# Editing a minibinder against a Sphingomonas avidin family protein

A tryptophan on a β-strand marks the binding site of this target, an avidin family protein from an unclassified Sphingomonas, and faces the first helix of an 84-residue minibinder. All structures and binding effects here are computed predictions, not experimental measurements.

Target sequence: MNAFVGSWVNDLGSEMMIARADPLSLPSSTLSHLRIEGTYRTCVGVENNGEFFPMTGFVTGDLITFCVSYNRIDDDGEHRSVCSWAGQYLPDQRVDGTFDQGDPLTSIRTLWHLVPTLSSPNHAAEYGWLLAHCGGNVFIKQN

Starting binder: GRFDFFHAELALLFFQLLYYAEKGDPEKFRAYSRAFAKFAGKRFRRASPEERERQRRTYFDVDAFFREYGLRLDGMDELLELVR

Structure prediction before any mutation:
Amino acid sequence: MNAFVGSWVNDLGSEMMIARADPLSLPSSTLSHLRIEGTYRTCVGVENNGEFFPMTGFVTGDLITFCVSYNRIDDDGEHRSVCSWAGQYLPDQRVDGTFDQGDPLTSIRTLWHLVPTLSSPNHAAEYGWLLAHCGGNVFIKQN
Amino acid sequence: GRFDFFHAELALLFFQLLYYAEKGDPEKFRAYSRAFAKFAGKRFRRASPEERERQRRTYFDVDAFFREYGLRLDGMDELLELVR
């Protein structure tokens, strides 16, 4: 049983669900190397129960990367974007450092990079700064 | 970038807003503007004082950006009052 399989929820309620973690054969390595697959459910949008998207990535030791394709097709056309996360697994962190205020939290602290759809070539030239969007994102392991 | 989006899903909502503004779909624009304001407010209420200052600047900048398009985001007035 590896520590990454399961549900990881961020502070807006979105869920990264790692359903499979398959070992990769890397000779001479003493670290764990995994291919991961699962789903990402956003709770951020107009749908009450969120939307599910395929997620895939890799784990090397305590480091993780994963990505999501946010494709949508509606009467306005095909709306697409991609986001990647890269981060570090941090097991057994205490919430406040005092006595048993609950179990220690296991987290993945990430940086994300979002590349949105650009609706026209003029937007690509005008909004070149859109390709530089990144930030922090913390996922907490769910029981 | 021009905006300090501190959360991937808020950045995603912003670009969904921009997409529907450019396509001229006012109903979807309004729906996503309410979603943006809702989740921005949720994050602001959980933020430390230092984080709130960054979020405040970001949300006023988002409002100003869409006003340059002649657009008003549903729920933004409530959000801006919250973060003021």

That tryptophan is target W112. Every edit is to the binder, and each candidate is built from and compared with the working design, initially the starting binder.

## R2K + A8Y

Binder R2, in the opening loop, rests on target W129, and A8 in helix 1 meets target W112. The pair is expected to hurt and is dropped. No reliable pose emerges, possibly because tyrosine is too large for alanine's place.

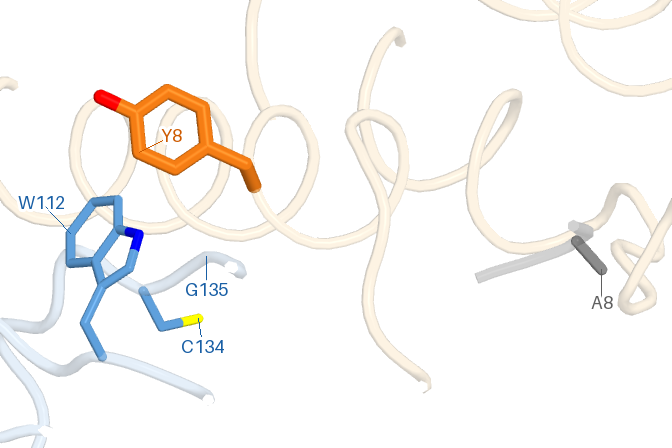
A8Y near target W112, C134 and G135, with the old binder overlaid on the new pose, the old side chain gray, the new orange and target residues blue. In every panel, a dashed line is a polar contact in that particular model; the text goes by what most predictions agree on, which may be fewer bonds.

## E9Y + E22P + K28R

In helix 1, E9 hydrogen-bonds to target N10, S14 and Y40, and E22 to target H123. K28 in helix 2 pairs with target D75 and D76. This candidate underperforms in silico and is set aside. Its placement is uncertain; losing E9's polar network or putting proline late in a helix could be responsible.

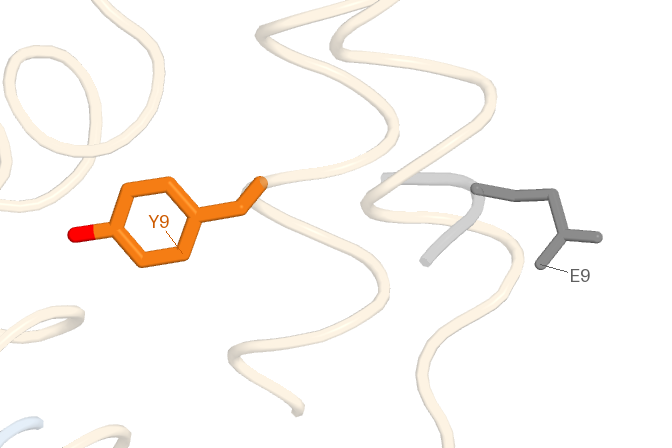
E9Y, with the old binder overlaid on the new pose and no target residue near enough to draw.

## A8P + D25N

A8 touches target W112, while loop residue D25 sits near the like charges of target D75 and D76. The edits are expected to help and enter the working design. P8 nestles against target W85, W112 and N137, and N25 hydrogen-bonds to target D76. Fuller packing, reduced repulsion or both may explain the gain.

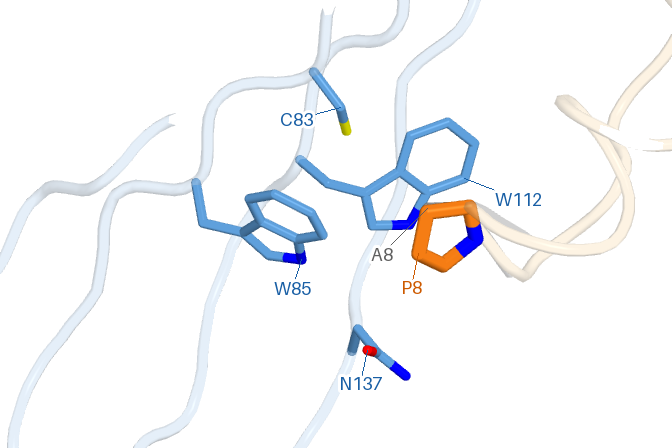
A8P among target C83, W85, W112 and N137.

## G1L + Q16W + Y19N

Terminal G1 grazes target A132. In helix 1, Q16 and Y19 lie against target H79, and Y19 also bonds to target D76's backbone. The result is expected to be a much weaker binder and is discarded. It has no dependable pose, perhaps through crowding at position 16 or loss of the ring at 19.

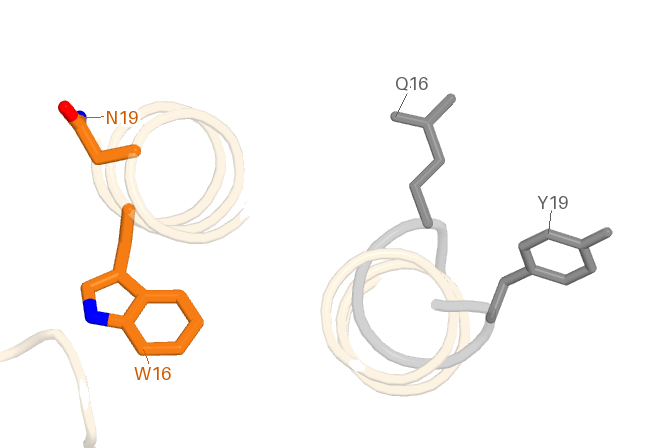
Y19N and Q16W, with the old binder overlaid on the new pose and no target residue within drawing range.

## A35L

A35 in helix 2 contacts target G45. Leucine is predicted to be harmless but no improvement, so alanine stays. L35 also reaches target V46, though contacts lost elsewhere may offset this.

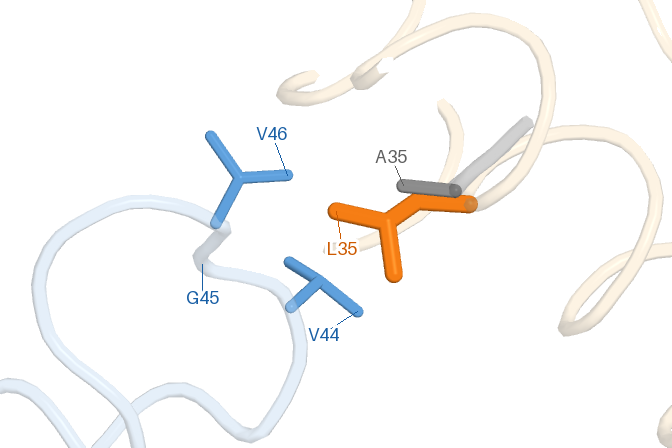
A35L beside target V44, G45 and V46.

## Y19F

Y19 leans on target H79 and hydrogen-bonds to the backbone of target D76. Phenylalanine outperforms it in silico and is carried forward. F19 lies along target D76, G77, E78 and H79, while binder Y20 gains hydrogen bonds to target R72 and H79. Removing the hydroxyl apparently lets both rings settle against this loop.

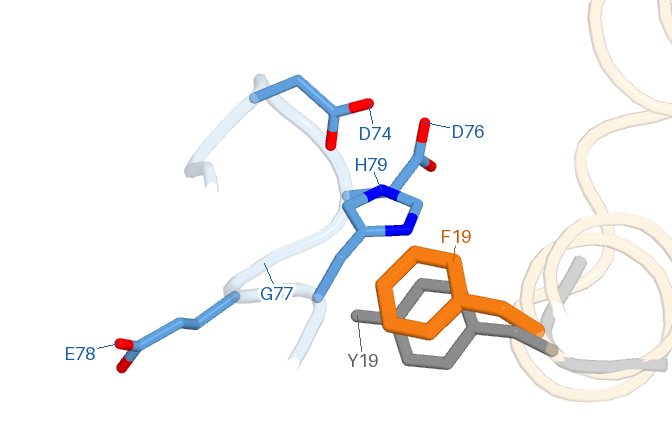
Y19F with target D74, D76, G77, E78 and H79.

## E22S + K23H + Y69R

E22 hydrogen-bonds to target S119 and H123, neighboring K23 touches target D76, and Y69 in helix 3 bonds to target Y127. Predicted binding is about level, and none is adopted. H23 keeps its contact, while S22 and R69 only skim the target, suggesting that the old hydrogen bonds are dispensable.

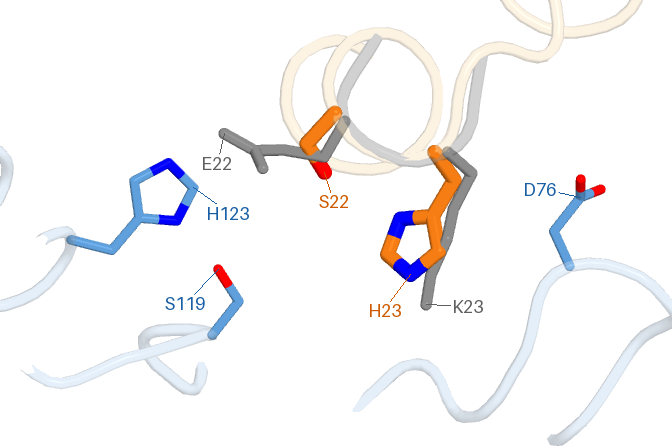
E22S and K23H near target D76, S119 and H123.

## D4V + P8Y

Loop residue D4 has no stable partner, whereas P8 fits against target W85, W112 and N137. The combination is predicted to be very harmful and is rejected. Again a candidate with tyrosine at position 8 lacks a convincing pose, which points to limited room, although neither isolates that edit.

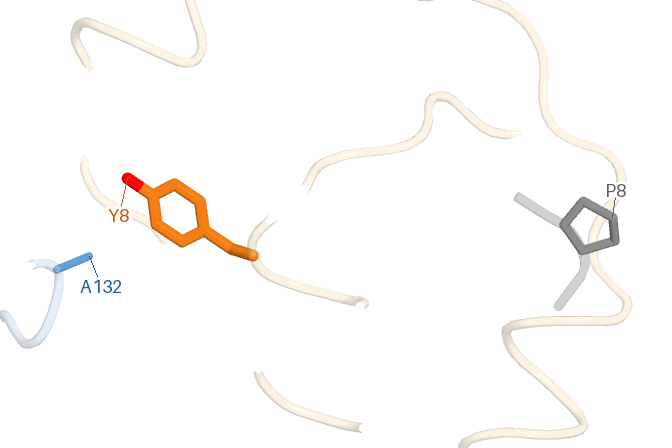
P8Y near target A132, with the old binder overlaid on the new pose.

## F15S + Y32W

F15 in helix 1 contacts target L114, P116, L130 and H133. Y32 in helix 2 touches target V46 and bonds to target R72. Little change is expected, and the working design stands. S15 retains only target P116, while W32 covers target G45 and V46. Gains elsewhere, including binder A11 against target L114, may compensate.

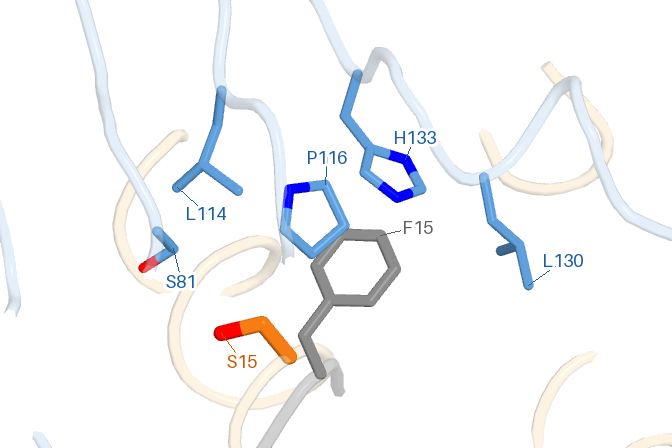
F15S with target S81, L114, P116, L130 and H133.

## K28I + F65W

K28 now forms a salt bridge with target D74, and F65 in helix 3 rests on target Y127 and W129. Together the edits are expected to hurt, so neither is kept. I28 scarcely reaches target D76, and W65 shifts to target E126. Either the lost charge pair or the displaced ring could account for this.

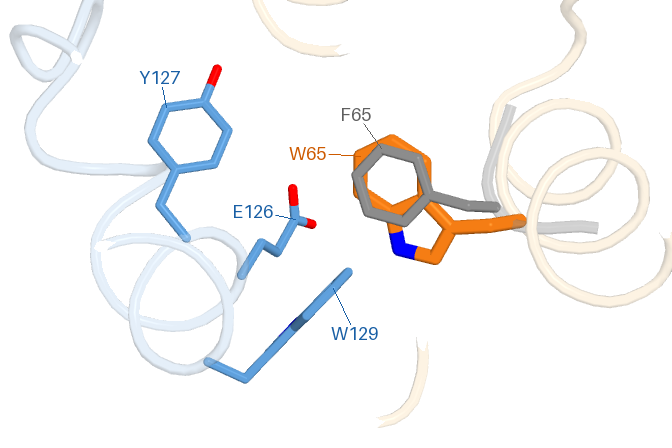
F65W beside target E126, Y127 and W129.

## F5Y + P8I + L10A

Loop residue F5 meets target H133, P8 sits against target W85, W112 and N137, and L10 in helix 1 brushes target L12. The candidate underperforms badly in silico and is dropped. Y5 and A10 hold no lasting contacts, and I8 touches target C83, W112 and L114. Bulk at position 8 may shift the helix, but the other edits could contribute.

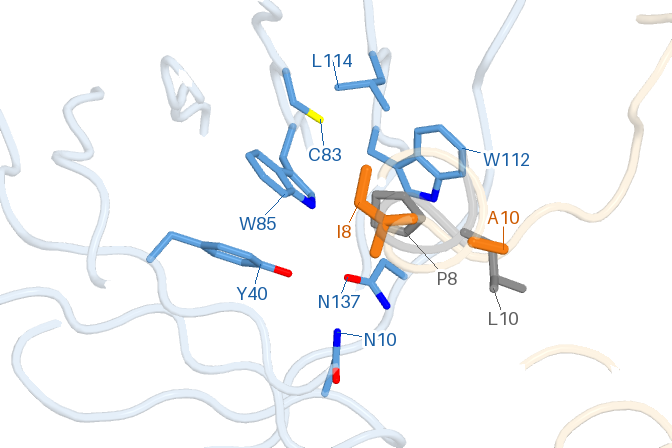
P8I and L10A with target N10, Y40, C83, W85, W112, L114 and N137.

## Y32E

Y32 lies on target V46 and hydrogen-bonds to target R72. Glutamate is predicted to be harmful, and tyrosine remains. E32 hardly reaches either partner despite its charge complementing the arginine. Since tryptophan is tolerated alongside F15S, a large ring's packing probably matters here.

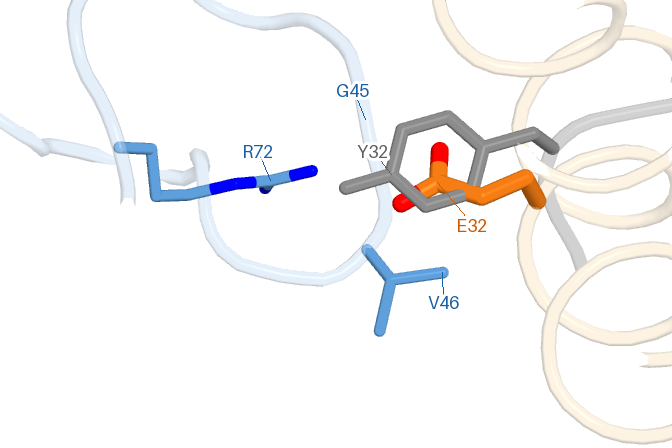
Y32E near target G45, V46 and R72.

## F65M

F65 contacts target Y127 and W129. Methionine performs about equally in silico and is not adopted. M65 has no persistent target contact, so the contacts do not explain this tolerance.

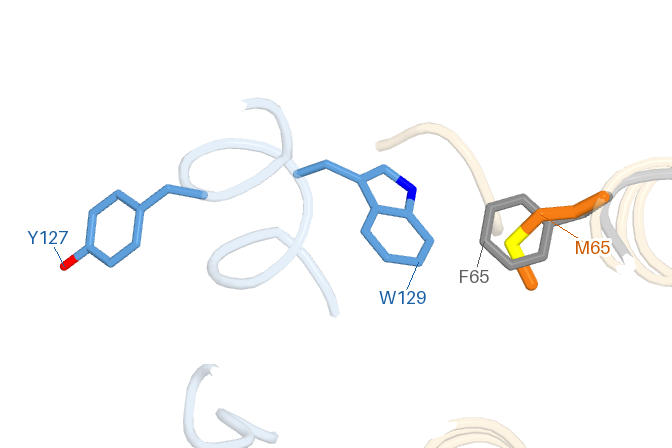
F65M with target Y127 and W129.

## F6P

F6, in the loop before helix 1, lightly touches target W112 and G136. Proline is predicted to be helpful and joins the working design. P6 only grazes target G136, while binder E9 trades a hydrogen bond to target N10 for one to target S14. Proline may help by stiffening the loop.

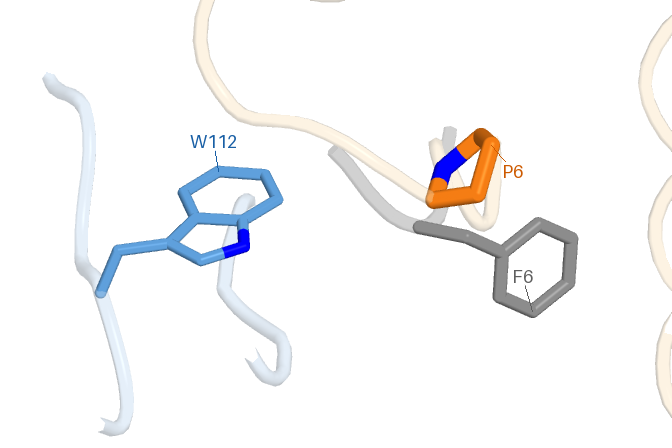
F6P beside target W112.

## Q16E + R43A + Y69R

Q16 just reaches target R72 and H79. R43 in helix 2 pairs with target D11 and touches target L12, and Y69 bonds to target Y127. This candidate is expected to be a stronger binder, and all three edits are kept. E16 forms a salt bridge with target R72 and a hydrogen bond to target H79, while A43 and R69 make marginal contact. The new charge pair is a plausible cause, though it is never tested alone.

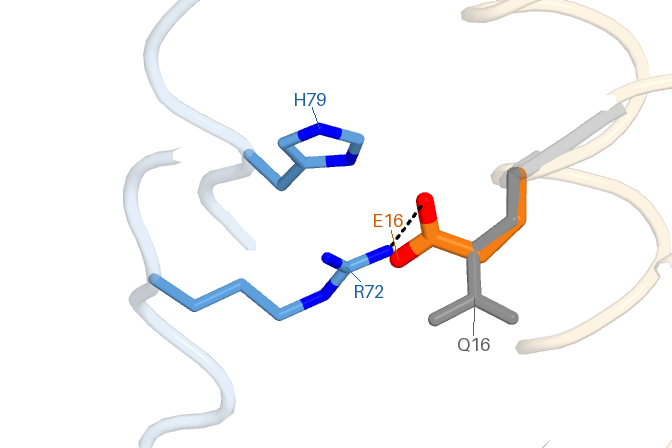
Q16E with target R72 and H79.

## F5N

F5 now lies against target W112 and H133. Asparagine is expected to hurt and is left out. N5 touches the same residues, but binder F3 loses its backbone hydrogen bond to target H133. A small polar side chain probably supports this loop less well.

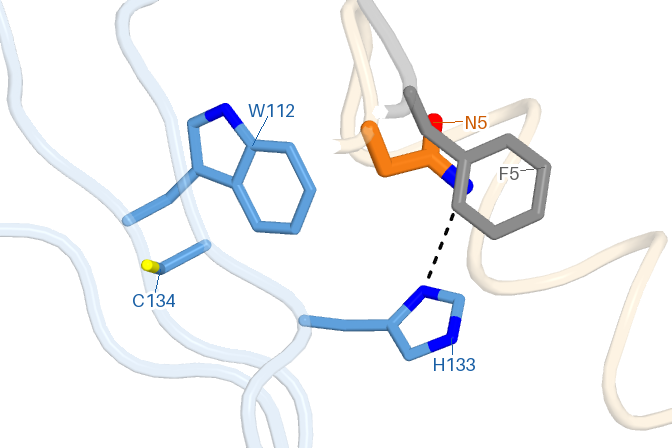
F5N near target W112, H133 and C134.

## F65I

F65 still rests on target Y127 and W129. The isoleucine variant underperforms in silico and goes no further. I65 keeps only target Y127, and binder F14 loses target W129 and H133. Branching near the backbone may disturb helix 3 and its neighbors.

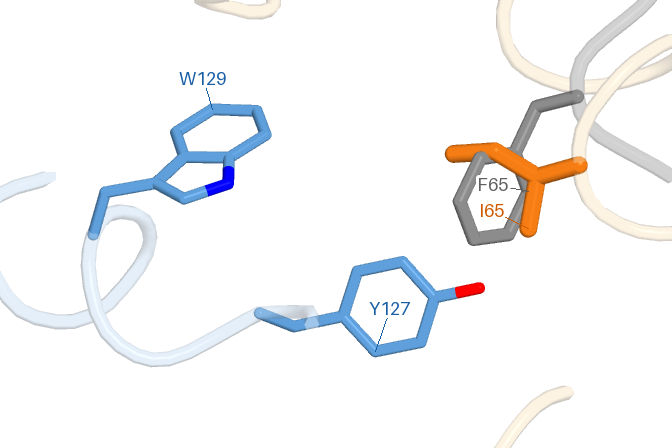
F65I beside target Y127 and W129.

## F65T

Threonine replaces the same ring against target Y127 and W129. A weaker binder is expected, so F65 stays. T65 merely brushes target Y127. Lost contact alone seems insufficient, given methionine's result in an earlier working design; like isoleucine, threonine is β-branched and may fit this helix poorly.

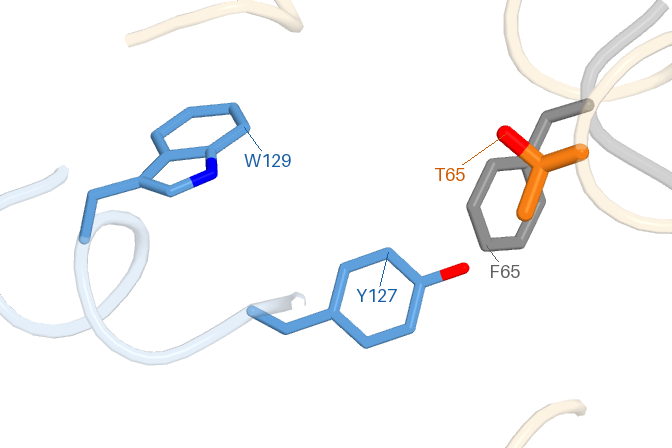
F65T near target Y127 and W129.

## P49Y

P49 in helix 3 makes no regular target contact. The edit is predicted to be neutral and is not retained. Y49 finds no steady partner either, likely because it lies outside the interface.

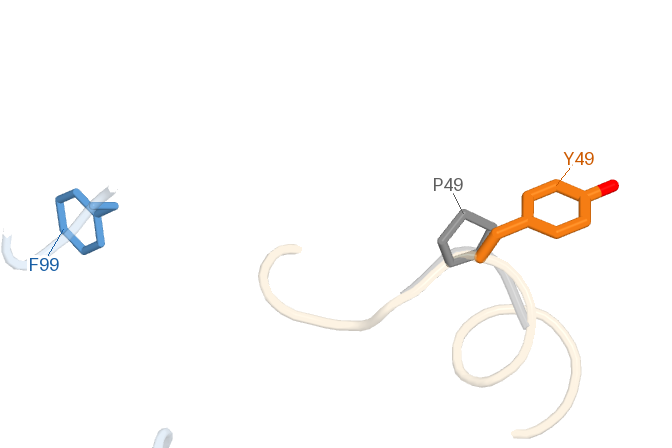
P49Y with target F99.

## The final design

The best design overall carries F6P + A8P + Q16E + Y19F + D25N + R43A + Y69R. It is expected to be a far stronger binder than the start, and its interface is modelled with confidence.

Final sequence: GRFDFPHPELALLFFELLFYAEKGNPEKFRAYSRAFAKFAGKAFRRASPEERERQRRTYFDVDAFFRERGLRLDGMDELLELVR

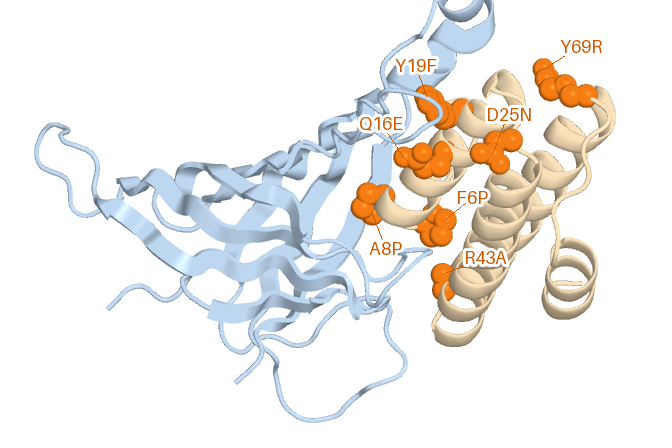
The final complex, with the target pale blue, the binder pale orange and side chains that differ from the start as orange spheres.

## What this target wants from a binder

Binder helix 1 carries most of the modelled interface. The predictions favor compact proline at position 8 against target W85 and W112, glutamate at 9 toward target S14 and Y40, and glutamate at 16 beside target R72, although these preferences come from combined edits. Along the target loop from D74 to H79, they favor phenylalanine at binder position 19, accompanied by hydrogen-bonding tyrosine at 20 and neutral asparagine at 25.

Around that helix, the predictions favor phenylalanine at binder position 5, proline at 6, an aromatic ring at 32, and phenylalanine or methionine at 65. Positions 15, 22, 35 and 49 appear more forgiving. The predictions disfavor asparagine at 5, glutamate at 32 and β-branched residues at 65, and every candidate with tyrosine or isoleucine at position 8 is expected to bind more weakly.